User: I have a starting minibinder of 87 residues, set against a bacterial adenosylcobinamide kinase, an enzyme of cobalamin (vitamin B12) biosynthesis.
Target sequence: MKIFYFGGQKSGKTKAGIKKAFELSTTKKPYYIATYDNSFGDSSMSERINKHIIERKNDFITIEEPKDLTKVIKENNTYLIDCISMWLFNNLQNNEESLKLQLSEICKIEANIIFILNDVSCGVIPFDKESRRFVDYSGIIGQELVKLCDEVYEVKYGIERKIK
Starting binder sequence: SKKRERIKRQVLLMAFMMATIGGFEELLKFIEEVEDAESDEELLKLMEKIKEAIKEYAKENEDDEEAIVFSNVIVKKLEKLMKELKE
How does this binder sit on the kinase?

Advisor: It uses two main surfaces. Helix 1 lays L13, M14, F16, M17 and I21 against a greasy patch of the target that includes F89, V124, P126 and F134. Helix 4 places V69, F70, V73 and I74 near the target's Y36, M86 and F89. At the edge, the binder's D64, E65 and E66 form salt bridges with the target's K10, R56 and K13. Everything here, structures and outcomes alike, is computed; no binding has been measured.

User: Start with a mutant carrying M17Y in helix 1, D64E in the loop before helix 4, and E66W in helix 4. What happens?

Advisor: It scores below the starting design, which stays the current lead. Y17 still touches the target's F89 and F134, but E64 only grazes K10, and W66 swaps the salt bridge with K13 for contact with the target's Q9. Losing two charge pairs with lysines may explain the drop, though the three replacements can't be separated.

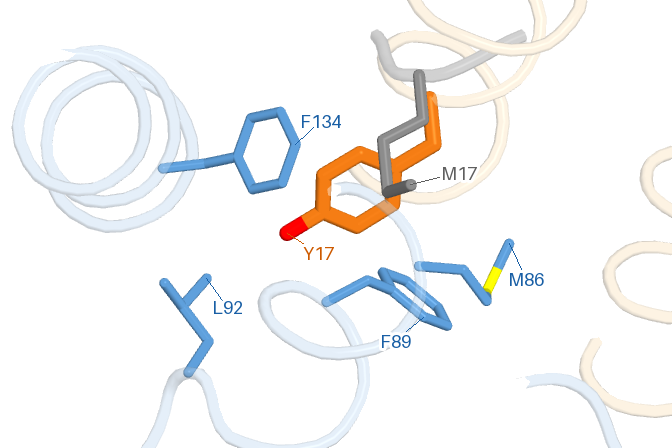
The M17Y replacement, with the old side chain in gray, the new one in orange and the target's M86, F89, L92 and F134 in blue. Here and below, any dashes link polar atoms that lie close in one sampled model; the text goes by what most predictions agree on, which may be fewer bonds.

User: Next, F16Y and M17K in helix 1, with D64L in the loop?

Advisor: Predicted binding is greatly diminished, and the starting design remains the lead. F16 had been packed against the target's V124, P126, S131 and V135, and M17 against F89 and F134. With the replacements, the model no longer places the binder reliably, so there are no new contacts to interpret. A charged lysine facing two phenylalanines is a plausible contributor.

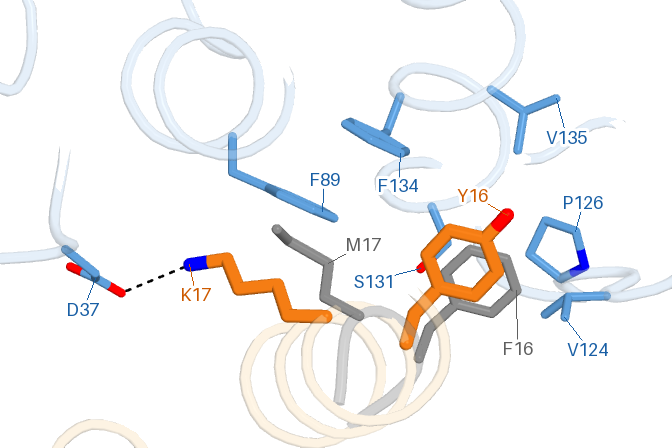
F16Y and M17K beside the target's D37, F89, V124, P126, S131, F134 and V135.

User: What about D64T in the loop, with E66Y and F70K in helix 4?

Advisor: This mutant is inferior by the score, so the lead is unchanged. T64 has no lasting contact where D64 paired with the target's K10. Y66 gives up the salt bridge with K13, but gains a hydrogen bond to the target's N118 and contact with D82. K70 still touches M86. The lost acidic groups probably matter more than the new tyrosine contacts.

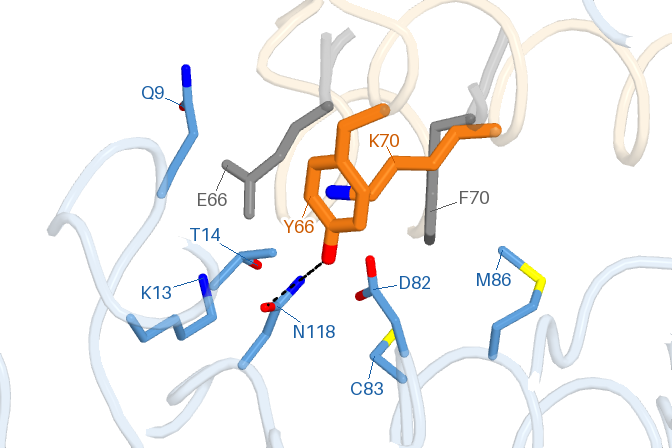
E66Y and F70K near the target's Q9, K13, T14, D82, C83, M86 and N118.

User: Three replacements in helix 1, then: L13Y, M14F and I21A?

Advisor: The score is essentially level with the current lead, so the mutant isn't carried forward. Y13 keeps L13's contacts with the target's F89, L92, E130 and F134 and adds S131. F14 still rests on F89. A21 keeps N118 but loses V120 and F134, as expected of a smaller side chain. Gains and losses may roughly cancel.

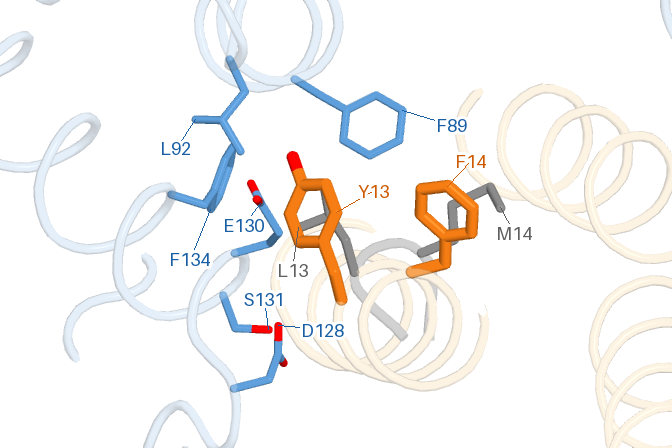
L13Y and M14F among the target's F89, L92, D128, E130, S131 and F134.

User: Now G23A in the loop after helix 1, E35L in helix 2 and I74P in helix 4?

Advisor: The modelled interface deteriorates, and the starting design stays in front. G23 and E35 had only marginal contacts, but I74 was packed on the target's F89, and P74 touches nothing steadily. Proline fits poorly inside a helix, which may be the main problem, though the other two replacements aren't excluded.

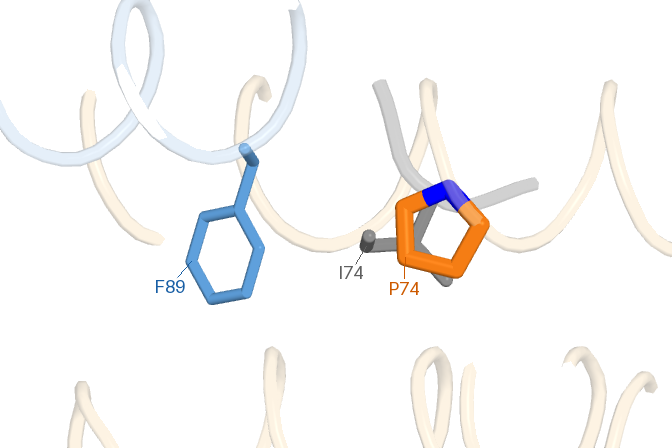
I74P beside the target's F89.

User: Try F24Q in the loop before helix 2, E52Q in helix 3 and V73A in helix 4.

Advisor: This one is predicted to boost binding, and all three replacements are carried forward as the new lead. Q24 and Q52, like the residues they replace, don't touch the target. V73 sat on the target's M86, whereas A73 meets Y36. E66, itself unchanged, now also hydrogen-bonds to T14. Perhaps the smaller alanine allows a closer fit there, but the contacts don't show which replacement helps.

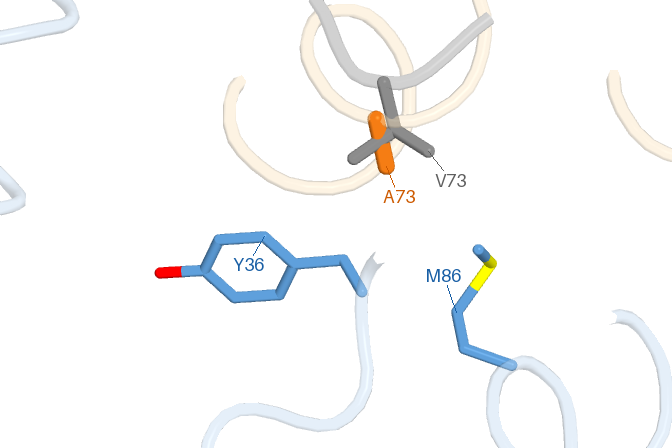
V73A near the target's Y36 and M86.

User: From that lead, L13H, M14W and M17V, all in helix 1?

Advisor: Affinity is expected to be sharply reduced, and the lead stands. The binder adopts a different pose: H13 moves from the target's F89, E130 and F134 to Y36, D37, F40 and M86, W14 lands on Y36, G41 and M45, and V17 on Y36 and M86. Polar histidine suits L13's original greasy site poorly, which could contribute to the move.

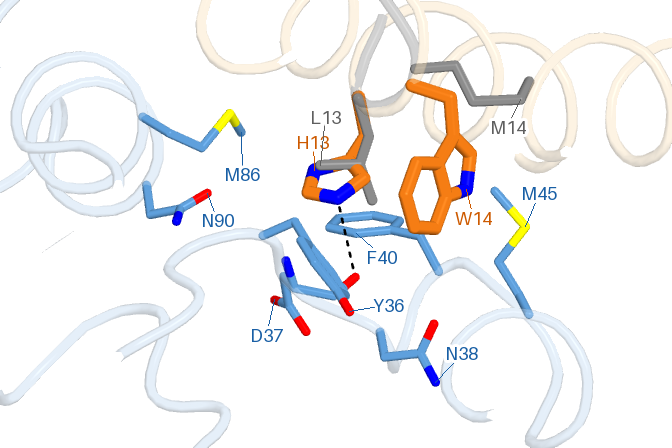
L13H and M14W, with the old binder laid onto the new pose, near the target's Y36, D37, N38, F40, M45, M86 and N90.

User: And in helix 4, E65N, E66M and K80F?

Advisor: It scores far below the lead, which is kept. E65 had a salt bridge with the target's R56; N65 packs on I53 instead. E66 had held K13 and T14, while M66 makes only slight contact with Y32 and D82. F80 gains F40, but the pose shifts and other helix 4 contacts disappear. Removing two negative charges near basic target residues is a likely part of the loss.

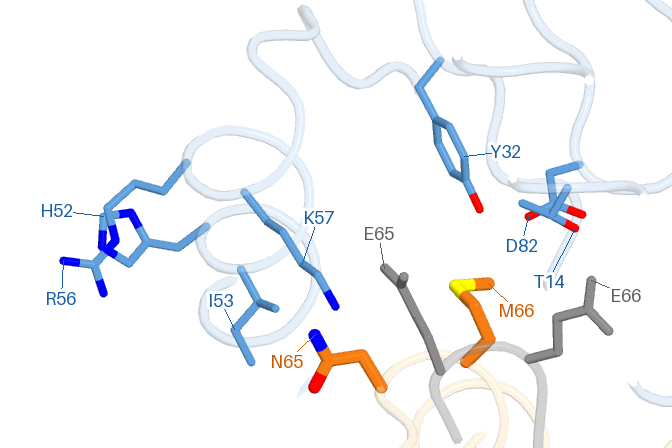
E65N and E66M near the target's T14, Y32, H52, I53, R56, K57 and D82.

User: M17D in helix 1, with E65H and K76V in helix 4?

Advisor: By the score it is much inferior, so nothing is carried forward. D17 still lies against the target's F89 and F134, H65 hydrogen-bonds to Y32, R56 and D82, and V76 packs on F40. The contact list therefore looks healthy and doesn't explain the size of the fall. A charged aspartate against two aromatic rings is one suspect.

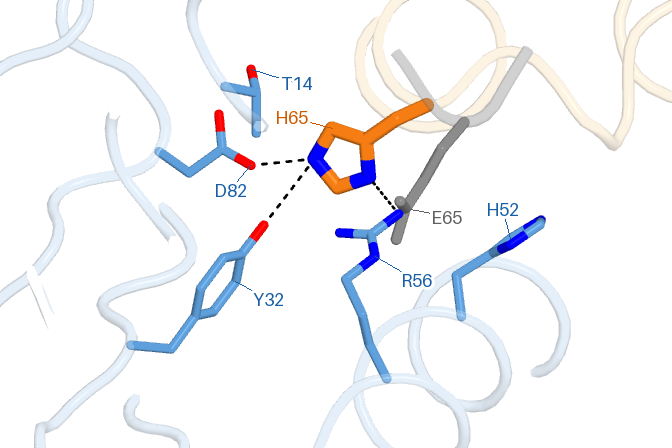
E65H near the target's T14, Y32, H52, R56 and D82.

User: N61Q at the end of helix 3, plus E65D and E66W in helix 4?

Advisor: This mutant is predicted to bind less well than the lead, which stays. Q61 gains a hydrogen bond to the target's K10, but D64 loses its salt bridge with that same lysine. D65 exchanges R56 for H52 and sits near the like-charged E55. W66 drops the bonds to K13 and T14. Lost charge pairing is the likeliest common thread.

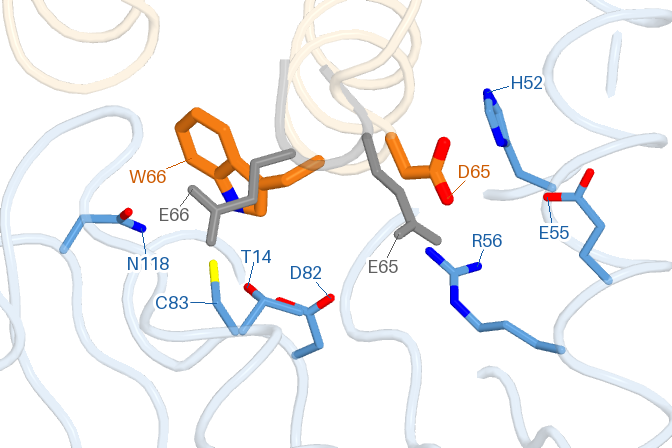
E65D and E66W near the target's T14, H52, E55, R56, D82, C83 and N118.

User: Something gentler: I21L in helix 1, L28V in helix 2 and K83R near the end of helix 4?

Advisor: Even so, it falls below the lead and is dropped. L21 keeps the target's N118 and V120 but loses F134. V28 still reaches F127, and residue 83 touches nothing before or after. The same greasy atoms arranged differently may fill the site at 21 less well, though the mutant doesn't isolate that position.

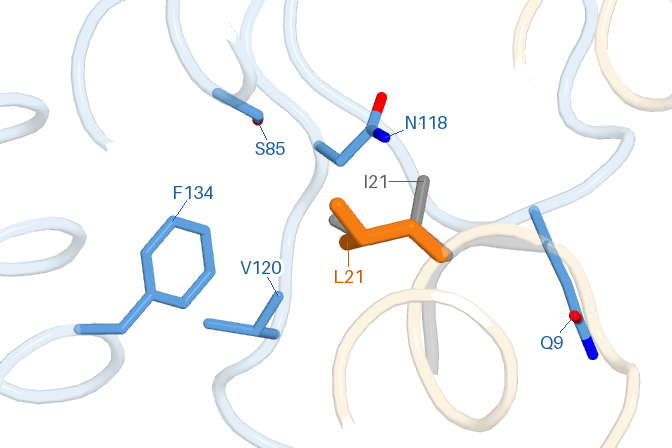
I21L near the target's Q9, S85, N118, V120 and F134.

User: F16W in helix 1, G23S in the loop and I31A in helix 2?

Advisor: The modelled interface gets worse, and the lead is unchanged. W16 keeps P126, S131 and V135 on the target, adds V120 and F134, and hydrogen-bonds to the backbone of V124. S23 and A31 keep their predecessors' contacts. With so little lost, the contacts don't account for the result; tryptophan's bulk may be hard to accommodate.

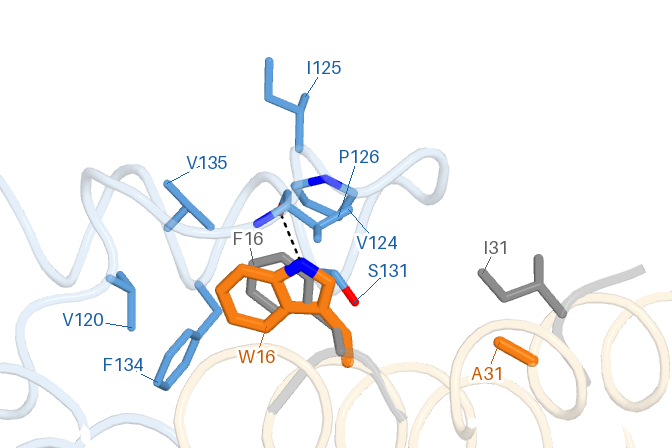
F16W and I31A near the target's V120, V124, I125, P126, S131, F134 and V135.

User: L13M and M17V in helix 1, with G23Q in the loop?

Advisor: Predicted affinity drops heavily, so the lead holds. M13 keeps the target's F89 and E130 and gains L92, but loses F134; V17 still touches F89 and F134, and Q23 now packs on Q9. Away from these sites, E66 loses part of its hold on T14. Valine's shorter side chain may fill the space at 17 less fully, but the contacts hardly explain so large a fall.

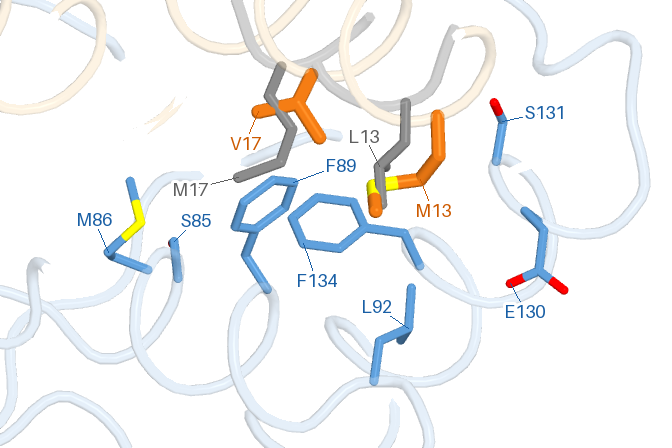
L13M and M17V near the target's S85, M86, F89, L92, E130, S131 and F134.

User: I21M in helix 1, A58G in helix 3 and E79I in helix 4?

Advisor: It ranks beneath the lead and isn't kept. M21 retains the target's N118, V120 and F134 and even adds S85. G58 loses only a faint contact with M45, and residue 79 has none either way. The interface gives no clear reason; glycine's tendency to loosen helices is one possibility.

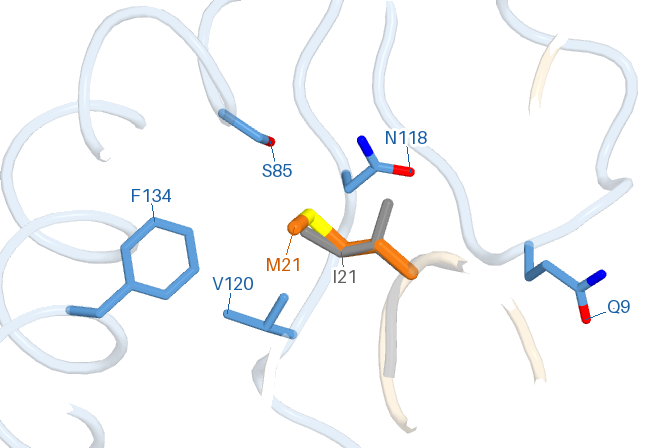
I21M near the target's Q9, S85, N118, V120 and F134.

User: F16Y returns, now with I31Q in helix 2 and K80R in helix 4. Does it fare differently?

Advisor: Yes: it scores above the lead, and all three replacements are carried forward. Y16 stays among the target's V124, P126, S131 and V135 and adds a hydrogen bond to the backbone of V124. Q31 still packs on F127, and R80 forms a salt bridge with D37, where K80 had no steady contact. That new pairing of opposite charges probably helps, though credit can't be divided among the three.

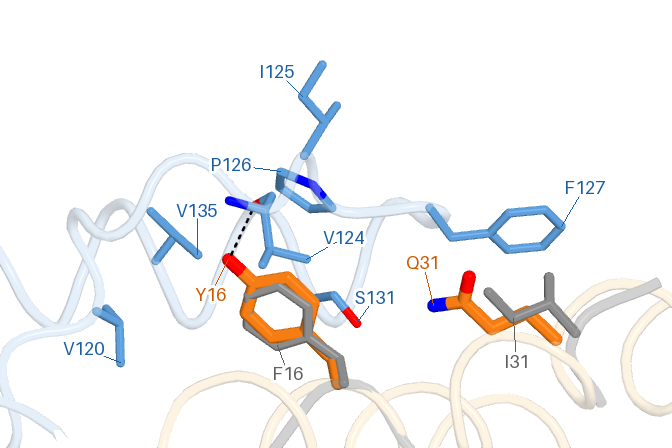
F16Y and I31Q near the target's V120, V124, I125, P126, F127, S131 and V135.

User: On this new lead, R9I in helix 1, A58K in helix 3 and R80P in helix 4?

Advisor: Binding is predicted to diminish, so the lead remains. I9 packs on the target's E130, and K58 gains contact and a hydrogen bond with S44. P80, however, has no steady contact and loses the salt bridge with D37, while the pose shifts. Giving up that charge pair is a reasonable partial explanation.

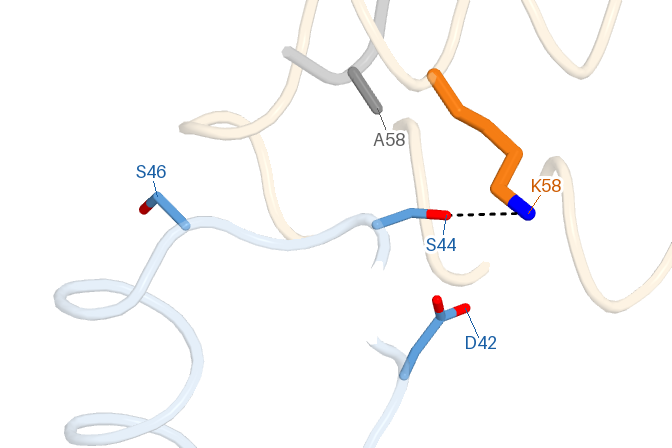
A58K near the target's D42, S44 and S46.

User: R9E in helix 1, with E66D and V69P in helix 4?

Advisor: The score puts it below the lead, which is retained. E9 sits close to the target's E130, a repulsive pairing of like charges. D66 keeps K13 and a hydrogen bond to T14, but with fewer contacts than E66. P69 holds Y36 and loses N50. Proline within helix 4 is another likely liability, so no single culprit emerges.

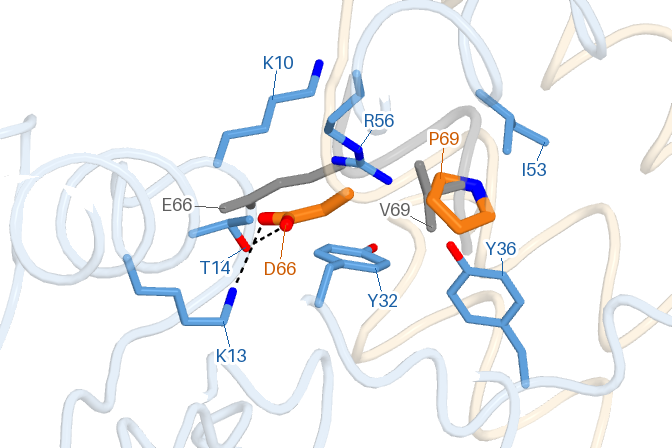
E66D and V69P near the target's K10, K13, T14, Y32, Y36, I53 and R56.

User: And I68V, V69L and K76N, all in helix 4?

Advisor: The modelled interface improves, and this mutant becomes the lead. V68 moves from the target's I49 to I53. L69 keeps Y36 and N50 and adds I53 and I54, with its backbone hydrogen-bonding to N50. N76 still touches F40 and E47 but gives up K76's salt bridge with E47. The larger greasy side chain at 69 plausibly outweighs that loss, though the three came together.

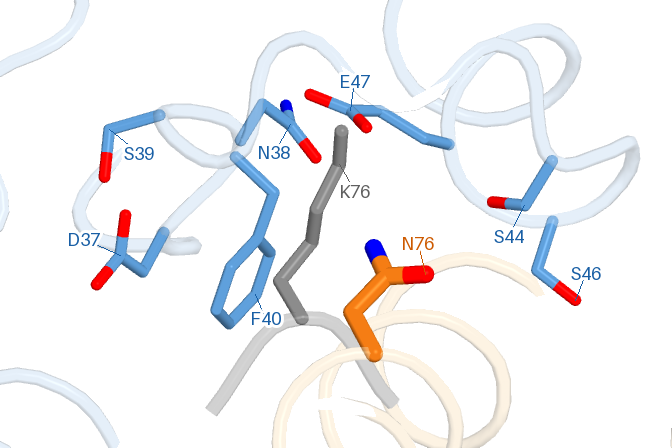
K76N near the target's D37, N38, S39, F40, S44, S46 and E47.

User: Which design ends up best, and what does this target want from a binder?

Advisor: That latest lead is the overall best, and it scores far above the starting design. It carries F16Y, F24Q, I31Q, I68V, V69L, V73A, K76N and K80R.
Final binder sequence: SKKRERIKRQVLLMAYMMATIGGQEELLKFQEEVEDAESDEELLKLMEKIKQAIKEYAKENEDDEEAVLFSNAIVNKLERLMKELKE

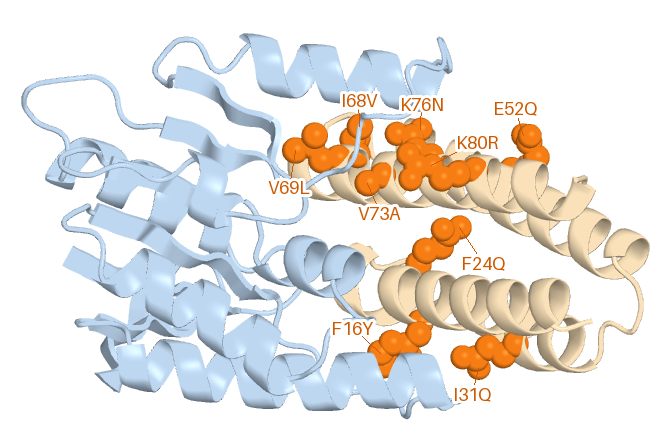
The whole final complex, with the target in pale blue, the binder in pale orange and the side chains that differ from the start as orange spheres.

User: And the general lessons?

Advisor: The predictions favor a greasy helix 1 against the target's F89, V124, P126 and F134. Position 17 is best left as methionine: mutants with tyrosine, lysine, aspartate or valine there all lose, though always alongside other replacements. At 13, leucine is the safe choice; tyrosine appears in a level mutant, histidine and methionine in much poorer ones. Isoleucine stays at 21, where alanine comes out level in company and leucine and methionine appear in losers. Position 16 accepts tyrosine in one winning set, but not in the set with M17K and D64L.

Near the target's K10, K13 and R56 or K57, acidic side chains look valuable. D64, E65 and E66 outlast every substitute tried, including the acidic swaps D64E, E65D and E66D, so length may matter as well as charge. At 80, arginine can pair with the target's D37.

Along the rest of helix 4, leucine at 69 and alanine at 73 belong to improved designs, as does asparagine at 76. What to avoid is charge facing the phenylalanines, proline within helix 4, and the loss of acids beside the target's basic residues. Because replacements were always grouped, these remain leanings of the model, not proven rules.